A phenylalanine sits in a short, mostly hydrophobic helix near the N terminus of our target, a DUF6985 domain-containing protein from Massilia. Further along lie a strand and a loop bearing arginines. The binder is a nanobody, with recognition loops CDR1, CDR2 and CDR3. Nothing here is measured in a laboratory: structures and binding effects are all computed predictions.

Target sequence: MNVPNMFGLFKSRPCHHPDLGTLTRSRGMWRGALRLASHPVPVAVSGTRQGPDAAALAAACAAPGLLPGWMPIVARALFDHYAPGLDAYRRGEFDTADDPFPLISKPAEVWKHVKLVFLAASPVDGQMMTELGYETAWDIEHTLCARFVGNDFIELNGSVLPP

Starting nanobody: QVQLVESGGGLVQAGGSLRLSCAASGYTSGIQYYGWFRQAPGKEREGVAAMDIIEDETLYADSVKGRFTISRDKGKNTVYLQMDSLKPEDTATYYCAAQSPDDYLDRNIHWGQGTQVTVSS

Structure prediction before any mutation:
Amino acid sequence: MNVPNMFGLFKSRPCHHPDLGTLTRSRGMWRGALRLASHPVPVAVSGTRQGPDAAALAAACAAPGLLPGWMPIVARALFDHYAPGLDAYRRGEFDTADDPFPLISKPAEVWKHVKLVFLAASPVDGQMMTELGYETAWDIEHTLCARFVGNDFIELNGSVLPP
Amino acid sequence: QVQLVESGGGLVQAGGSLRLSCAASGYTSGIQYYGWFRQAPGKEREGVAAMDIIEDETLYADSVKGRFTISRDKGKNTVYLQMDSLKPEDTATYYCAAQSPDDYLDRNIHWGQGTQVTVSS
Repeated sequence: MNVPNMFGLFKSRPCHHPDLGTLTRSRGMWRGALRLASHPVPVAVSGTRQGPDAAALAAACAAPGLLPGWMPIVARALFDHYAPGLDAYRRGEFDTADDPFPLISKPAEVWKHVKLVFLAASPVDGQMMTELGYETAWDIEHTLCARFVGNDFIELNGSVLPP
Repeated sequence: QVQLVESGGGLVQAGGSLRLSCAASGYTSGIQYYGWFRQAPGKEREGVAAMDIIEDETLYADSVKGRFTISRDKGKNTVYLQMDSLKPEDTATYYCAAQSPDDYLDRNIHWGQGTQVTVSS
């Protein structure tokens, strides 16, 4: 028996998805990309070593069609996360010399100050969760995550590690 | 860099047991695979046991199945090889190895310096 690199026996072959492109498995997730808005966004979906989960693929692929309806909901959540920082900024409670604090007056304005950096789909407590990860200009130390089950908004999590 | 230090090797009679330890230090958060390889004099290095610590899966060479067990103590960041029912043909230098999932070409394996296991009849 000759197994010169035994670790290779754990690895999964890439596969192709018509909407997500070439999917590769890394750190427990199948990873591809999906064009959202005007740029490609990294996508991570759950699955086994044999392949991605069909339900996770379906949730990820549904996101572009659902996103327009999600955007006002997410904008409100992002703005609510932002607003306490504006009060602190106006009181002079922190230094923004290196990272200017954005002045945002309503939820719709948040989109100029955020970047969608990942989409993920995986089960959480038996339900398929779709997650949208955002970097924001007002909280540069954290990635914020809007979470959906189907079309239902669950929460904006204030700090996540990208998948 | 990941540093791997093996210990626990020695001389043991056939039928005996040994437990090898591999203390991992440095940048270990990127490691997905840990394993044990061995090389006997005049032979090529061969895989003995391996684990995927993200997927919680293990693999064993056929020659050691049922006799050797790989395990990990996450708190001590230490990987073990329990070797039972040892045979003279298990005599070799045993190496701990680690690899991250980002090493797609399978060439950046981190190796320890090895520990000698000698099984006498």

Numbering runs sequentially along each chain, and residues belong to the binder unless marked as the target's. Each mutant is built on and compared with the parent, the best design so far. The starting nanobody cannot be placed reliably on the target.

## Mutant 1

What happens with Y33S+A50D, which shrinks a CDR1 aromatic and adds a charge to CDR2?

Result: Computed binding goes down, and the parent stays. Neither design settles into a dependable position, so contacts cannot explain the difference.

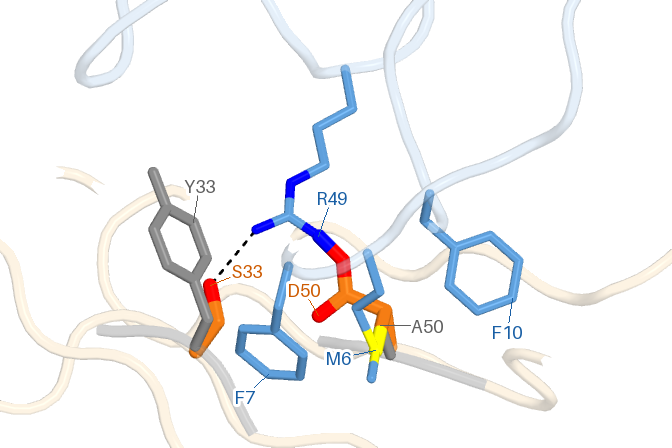
Y33S+A50D near target M6, F7, F10 and R49, with the old binder overlaid on the new pose; close-ups show old side chains gray, new ones orange and target residues blue. In every panel, a dashed line is a polar contact in that particular model; only those that persist from model to model count as bonds in the text.

## Mutant 2

How does P101G, in CDR3, fare?

Result: It is expected to enhance affinity and becomes the parent. The nanobody now has a definite placement, with the G101 backbone hydrogen-bonding to target S26. Removing proline's rigid ring plausibly lets the loop fit against this strand.

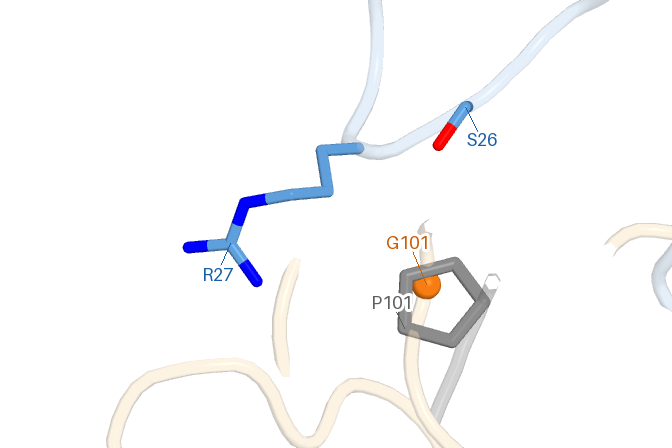
P101G beside target S26 and R27.

## Mutant 3

What follows from I54L+G101D+L105S+N108D, spanning CDR2 and CDR3?

Result: Predicted binding hardly moves, so the parent stays. Leucine rests against target R27 as isoleucine did, and positions 105 and 108 still make no lasting contact. D101 only grazes target S26 and R27. Backbone hydrogen bonds from positions 30, 101 and 102 disappear, as does Y104's contact with target P14, with no evident net cost.

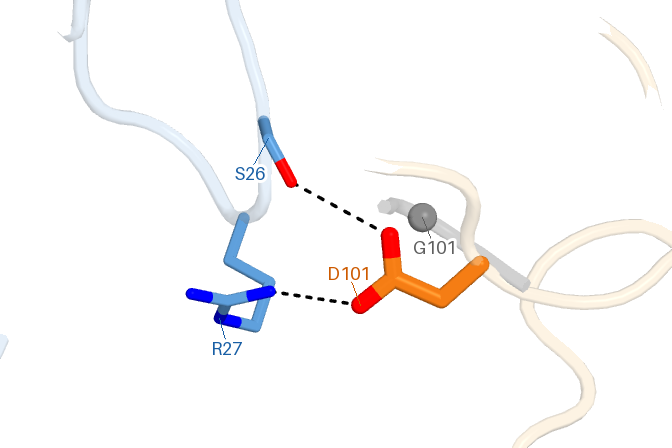
G101D beside target S26 and R27.

## Mutant 4

And if I54L comes with a larger CDR3 aromatic, as I54L+Y104W?

Result: Expected affinity is about the same, and neither edit is kept. L54 still meets target R27. Tryptophan gives up tyrosine's contacts with target P14 and T24, and D102 loses its bond to target S26, suggesting that these contacts are dispensable.

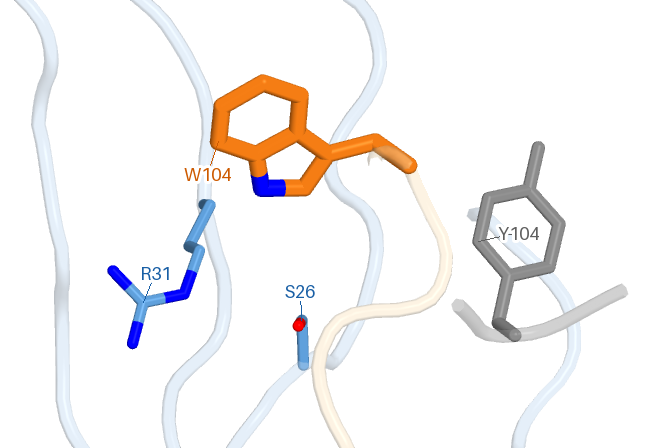
Y104W with target S26 and R31, the old binder overlaid on the new pose.

## Mutant 5

What does T58Y+D102E do, enlarging a side chain in each of CDR2 and CDR3?

Result: The parent stays, with computed binding essentially unchanged. Y58 merely brushes target F10, as threonine did. E102 keeps the hydrogen bond to target S26, which uses the binder's backbone and so need not depend on side-chain length.

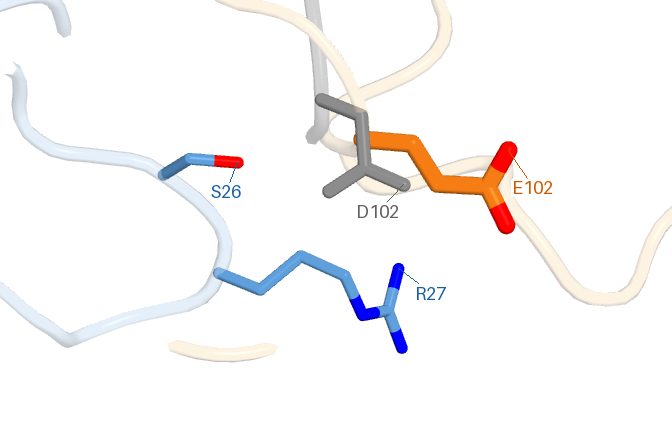
D102E beside target S26 and R27.

## Mutant 6

What comes of G30Y, placing a ring in CDR1?

Result: The mutant is a comparable predicted binder and is set aside. Glycine's backbone bond to target R27 goes, and tyrosine finds no stable contact. That bond apparently contributes little.

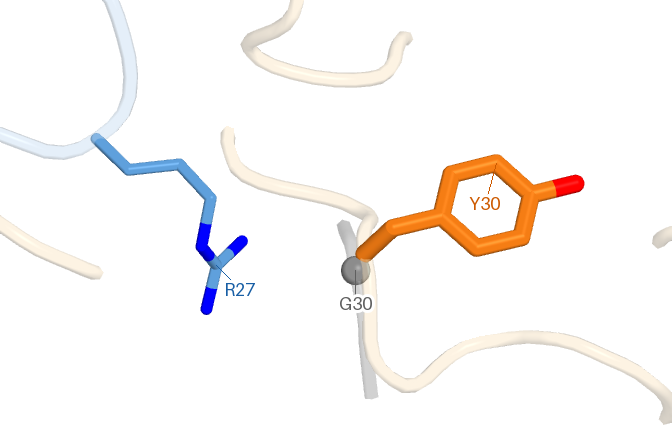
G30Y near target R27.

## Mutant 7

How does E55D, shortening a CDR2 acid by one carbon, compare?

Result: It is expected to reduce affinity and is dropped. E55 forms salt bridges with target R25 and R49, whereas the mutant has no reliable placement. The charge is the same, so reach probably matters: aspartate may be too short to bridge these arginines.

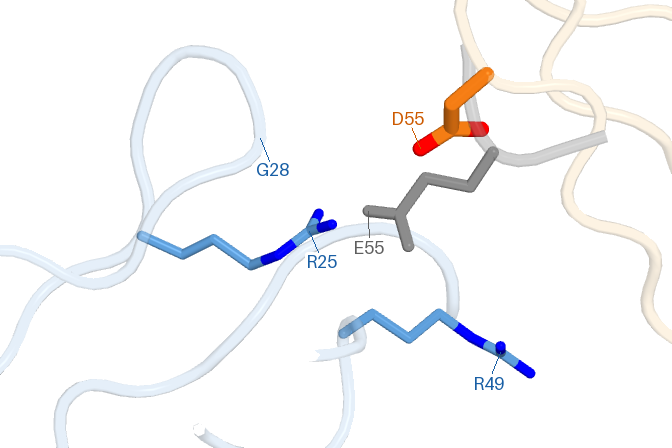
E55D with target R25, G28 and R49.

## Mutant 8

What about E55D+Q99V, which also puts a hydrophobic residue in CDR3?

Result: This is a poorer predicted binder, and the parent stays. Besides the E55 salt bridges, the parent has Q99 lying against target F7 and hydrogen-bonding to target K11. The mutant's position is uncertain. Since E55D alone is unfavorable, we cannot judge valine separately.

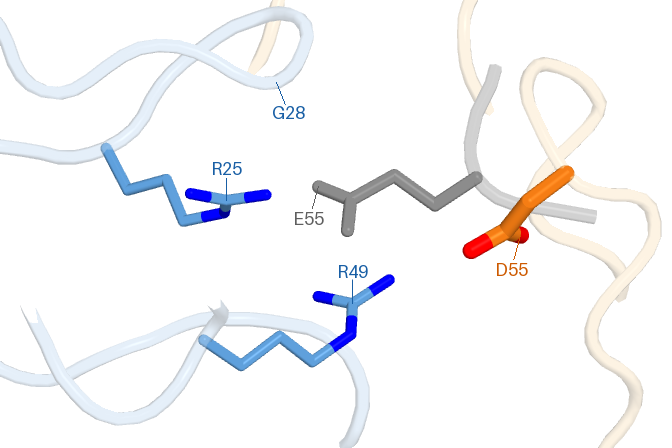
E55D with target R25, G28 and R49, the mutant overlaid on the parent's pose.

## Mutant 9

Where does Y34T+D52S+L59W+D106Y, spread across all three loops, lead?

Result: Computed binding falls, and the edits are discarded. In the parent, Y34 and D106 only skim target F7 and K11, respectively. D52 touches target F10 and pairs with target R49, while L59 nestles against target L9 and F10. The mutant cannot be placed with confidence. Lost charge or added bulk could be responsible, but no edit is isolated.

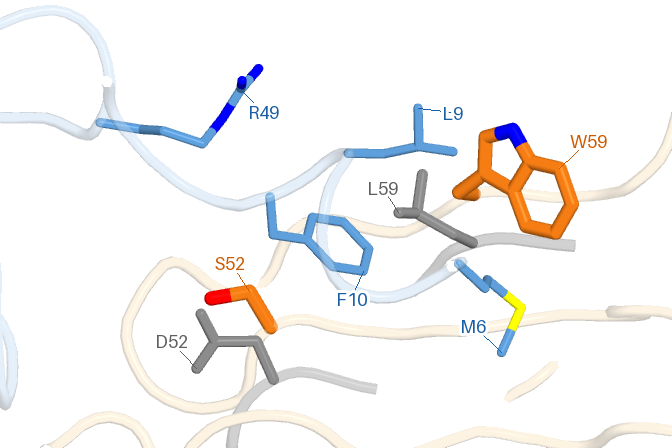
D52S+L59W with target M6, L9, F10 and R49.

## Mutant 10

What is the effect of T58N, in CDR2?

Result: Predicted affinity holds level, and the parent remains. Threonine's faint touch on target F10 disappears. With tyrosine also tolerated, position 58 looks peripheral.

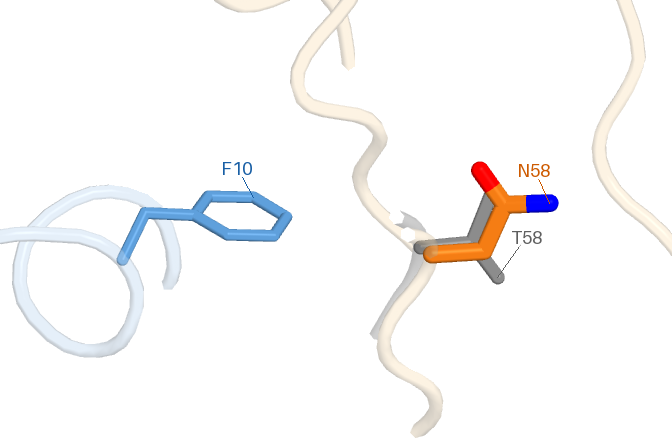
T58N near target F10.

## Mutant 11

What if CDR1 gains bulk while CDR3 loses some, in Y34W+Y104V?

Result: There is little change in computed binding, so neither edit is retained. W34, like tyrosine, just grazes target F7. V104 trades target P14 and T24 for a slight touch on target R25, and the backbone bonds of G30 and D102 lapse. Position 104 seems not to need a ring.

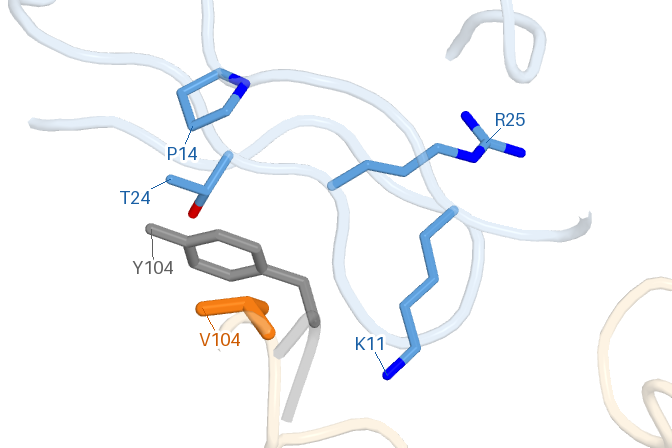
Y104V with target K11, P14, T24 and R25.

## Mutant 12

How does G30Y+D52Y+E55L+L59V fare, with its edits in CDR1 and CDR2?

Result: Expected affinity drops, and the parent stays. No dependable placement emerges. The edits remove the acids pairing with target R25 and R49 and shorten the leucine against target L9 and F10. G30Y alone is neutral, so suspicion falls on the CDR2 edits as a group.

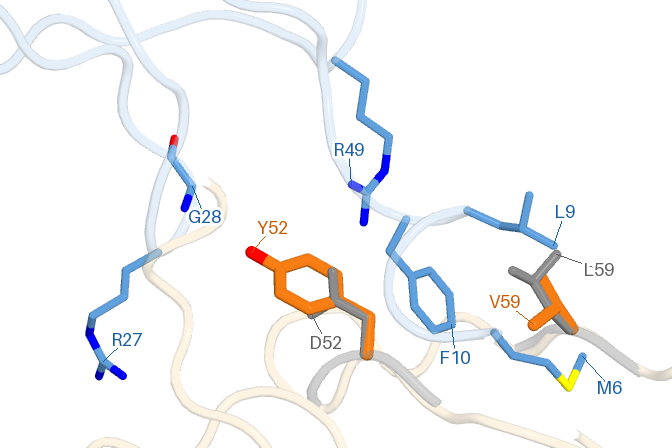
D52Y+L59V with target M6, L9, F10, R27, G28 and R49, the mutant overlaid on the parent's pose.

## Mutant 13

What do we get from Q32E+I54F, an acid in CDR1 and an aromatic in CDR2?

Result: This is a far better predicted binder and becomes the parent. E32 retains glutamine's hydrogen bond to the backbone of target R27 and now also lies against that residue. F54 takes over isoleucine's contact with the same arginine. The backbone bonds of G30 and D102 are lost, although D102 forms a salt bridge with target R27. Negative charge and a flat ring both suit arginine's positive, planar end, which may explain the gain, but we cannot divide the credit.

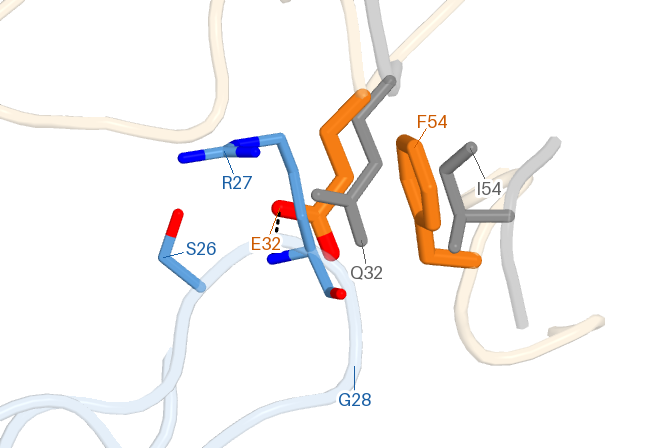
Q32E+I54F with target S26, R27 and G28.

## Mutant 14

What follows when E32W+D102S replaces acids in CDR1 and CDR3?

Result: Computed binding goes down sharply, and the mutant is rejected. Its placement is unreliable without E32 against target R27 and D102's salt bridge to it. Lost negative charge is a plausible cause, as is crowding by tryptophan.

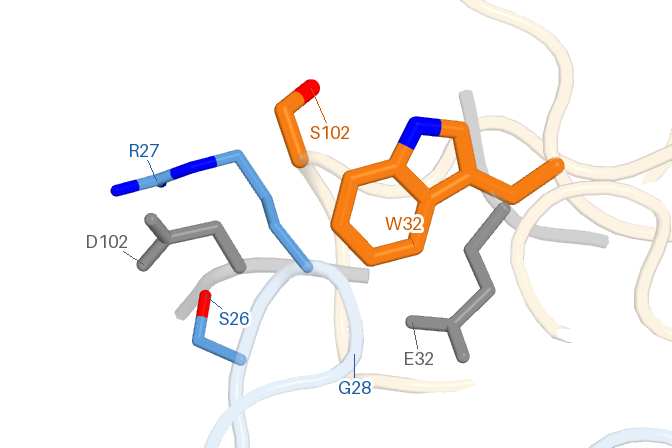
E32W+D102S with target S26, R27 and G28.

## Mutant 15

What does G30Y+L105P, in CDR1 and CDR3, do on this parent?

Result: The pair is expected to enhance affinity and is carried forward. Position 30 still only brushes target R27, and position 105 still lacks a lasting contact. The shifts come elsewhere: D102 and D103 gain hydrogen bonds to target S26, while G101's bond to it, D102's salt bridge and Y33's contact with target K11 vanish. Proline may reshape CDR3, but G30Y is neutral only on an earlier parent, so either edit could contribute.

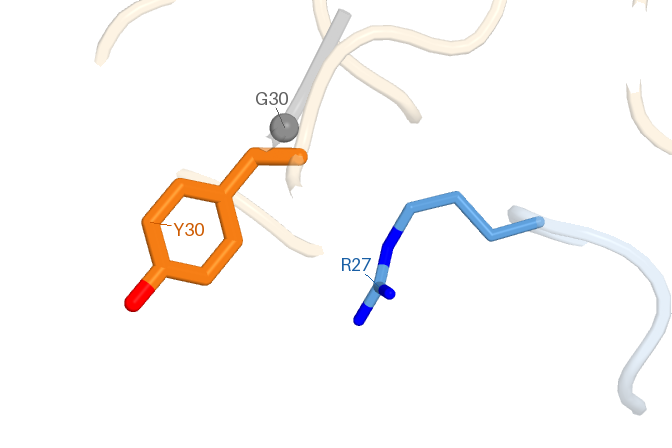
G30Y near target R27.

## Mutant 16

How does S29I+Q99S+S100I+I109V, in CDR1 and CDR3, compare?

Result: Computed binding goes up, and all four edits are kept. Where serine skimmed target R27, I29 rests against target L161, a hydrophobic match. The smaller S99 and V109 still contact target F7, and position 100 remains without a steady partner.

Y30 gains a hydrogen bond to the backbone of target P162, and the G101 and D102 backbones bond to target R27 and K11, respectively. The backbone bonds from D102 and D103 to target S26 go, along with an E57 contact to target R49. No single edit can claim the gain.

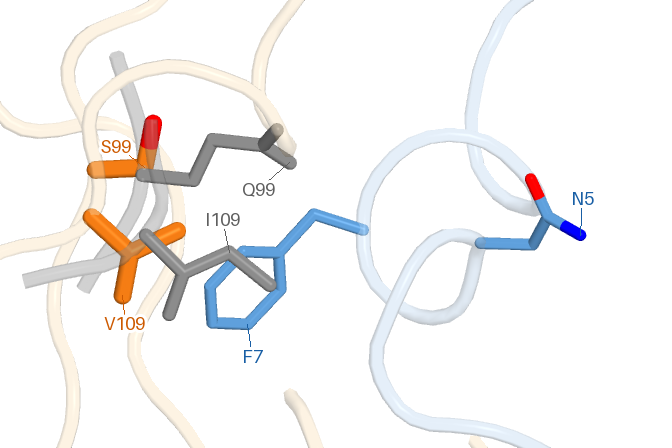
Q99S+I109V with target N5 and F7.

## What this target wants

Mutant 16 is the best design overall, a far better predicted binder than the start, with a confidently modelled interface.

Final nanobody: QVQLVESGGGLVQAGGSLRLSCAASGYTIYIEYYGWFRQAPGKEREGVAAMDIFEDETLYADSVKGRFTISRDKGKNTVYLQMDSLKPEDTATYYCAASIGDDYPDRNVHWGQGTQVTVSS

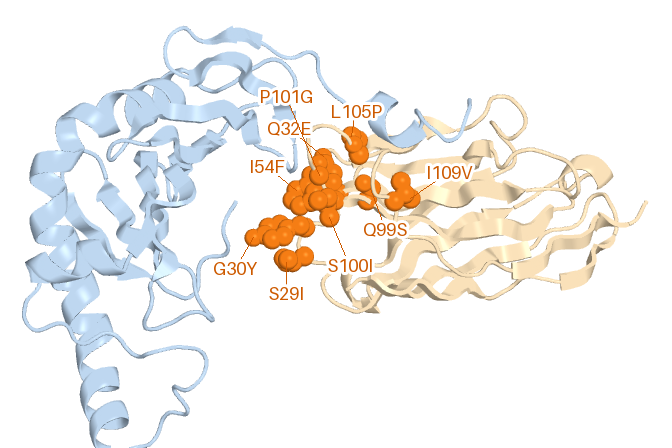
The final complex, target pale blue and binder pale orange, with side chains that differ from the start as orange spheres.

The predictions favor a largely hydrophobic cradle for the target's helix. Y33, framework F37, A50, A97, S99, P105 and V109 surround target F7, D106 hydrogen-bonds to its backbone, and L59 covers target L9 and F10. Nearby, I29 and Y30 meet target L161 and P162.

For the arginines, they favor acids and an aromatic ring: E32 and F54 at target R27, E55 pairing with target R25, and E57 with target R49. They argue against proline at 101, shortening E55, and combined edits that strip acids from positions 52 and 55 or from 32 and 102. Positions 58 and 104 appear tolerant, and individual backbone bonds to target S26 can come and go without a predicted penalty.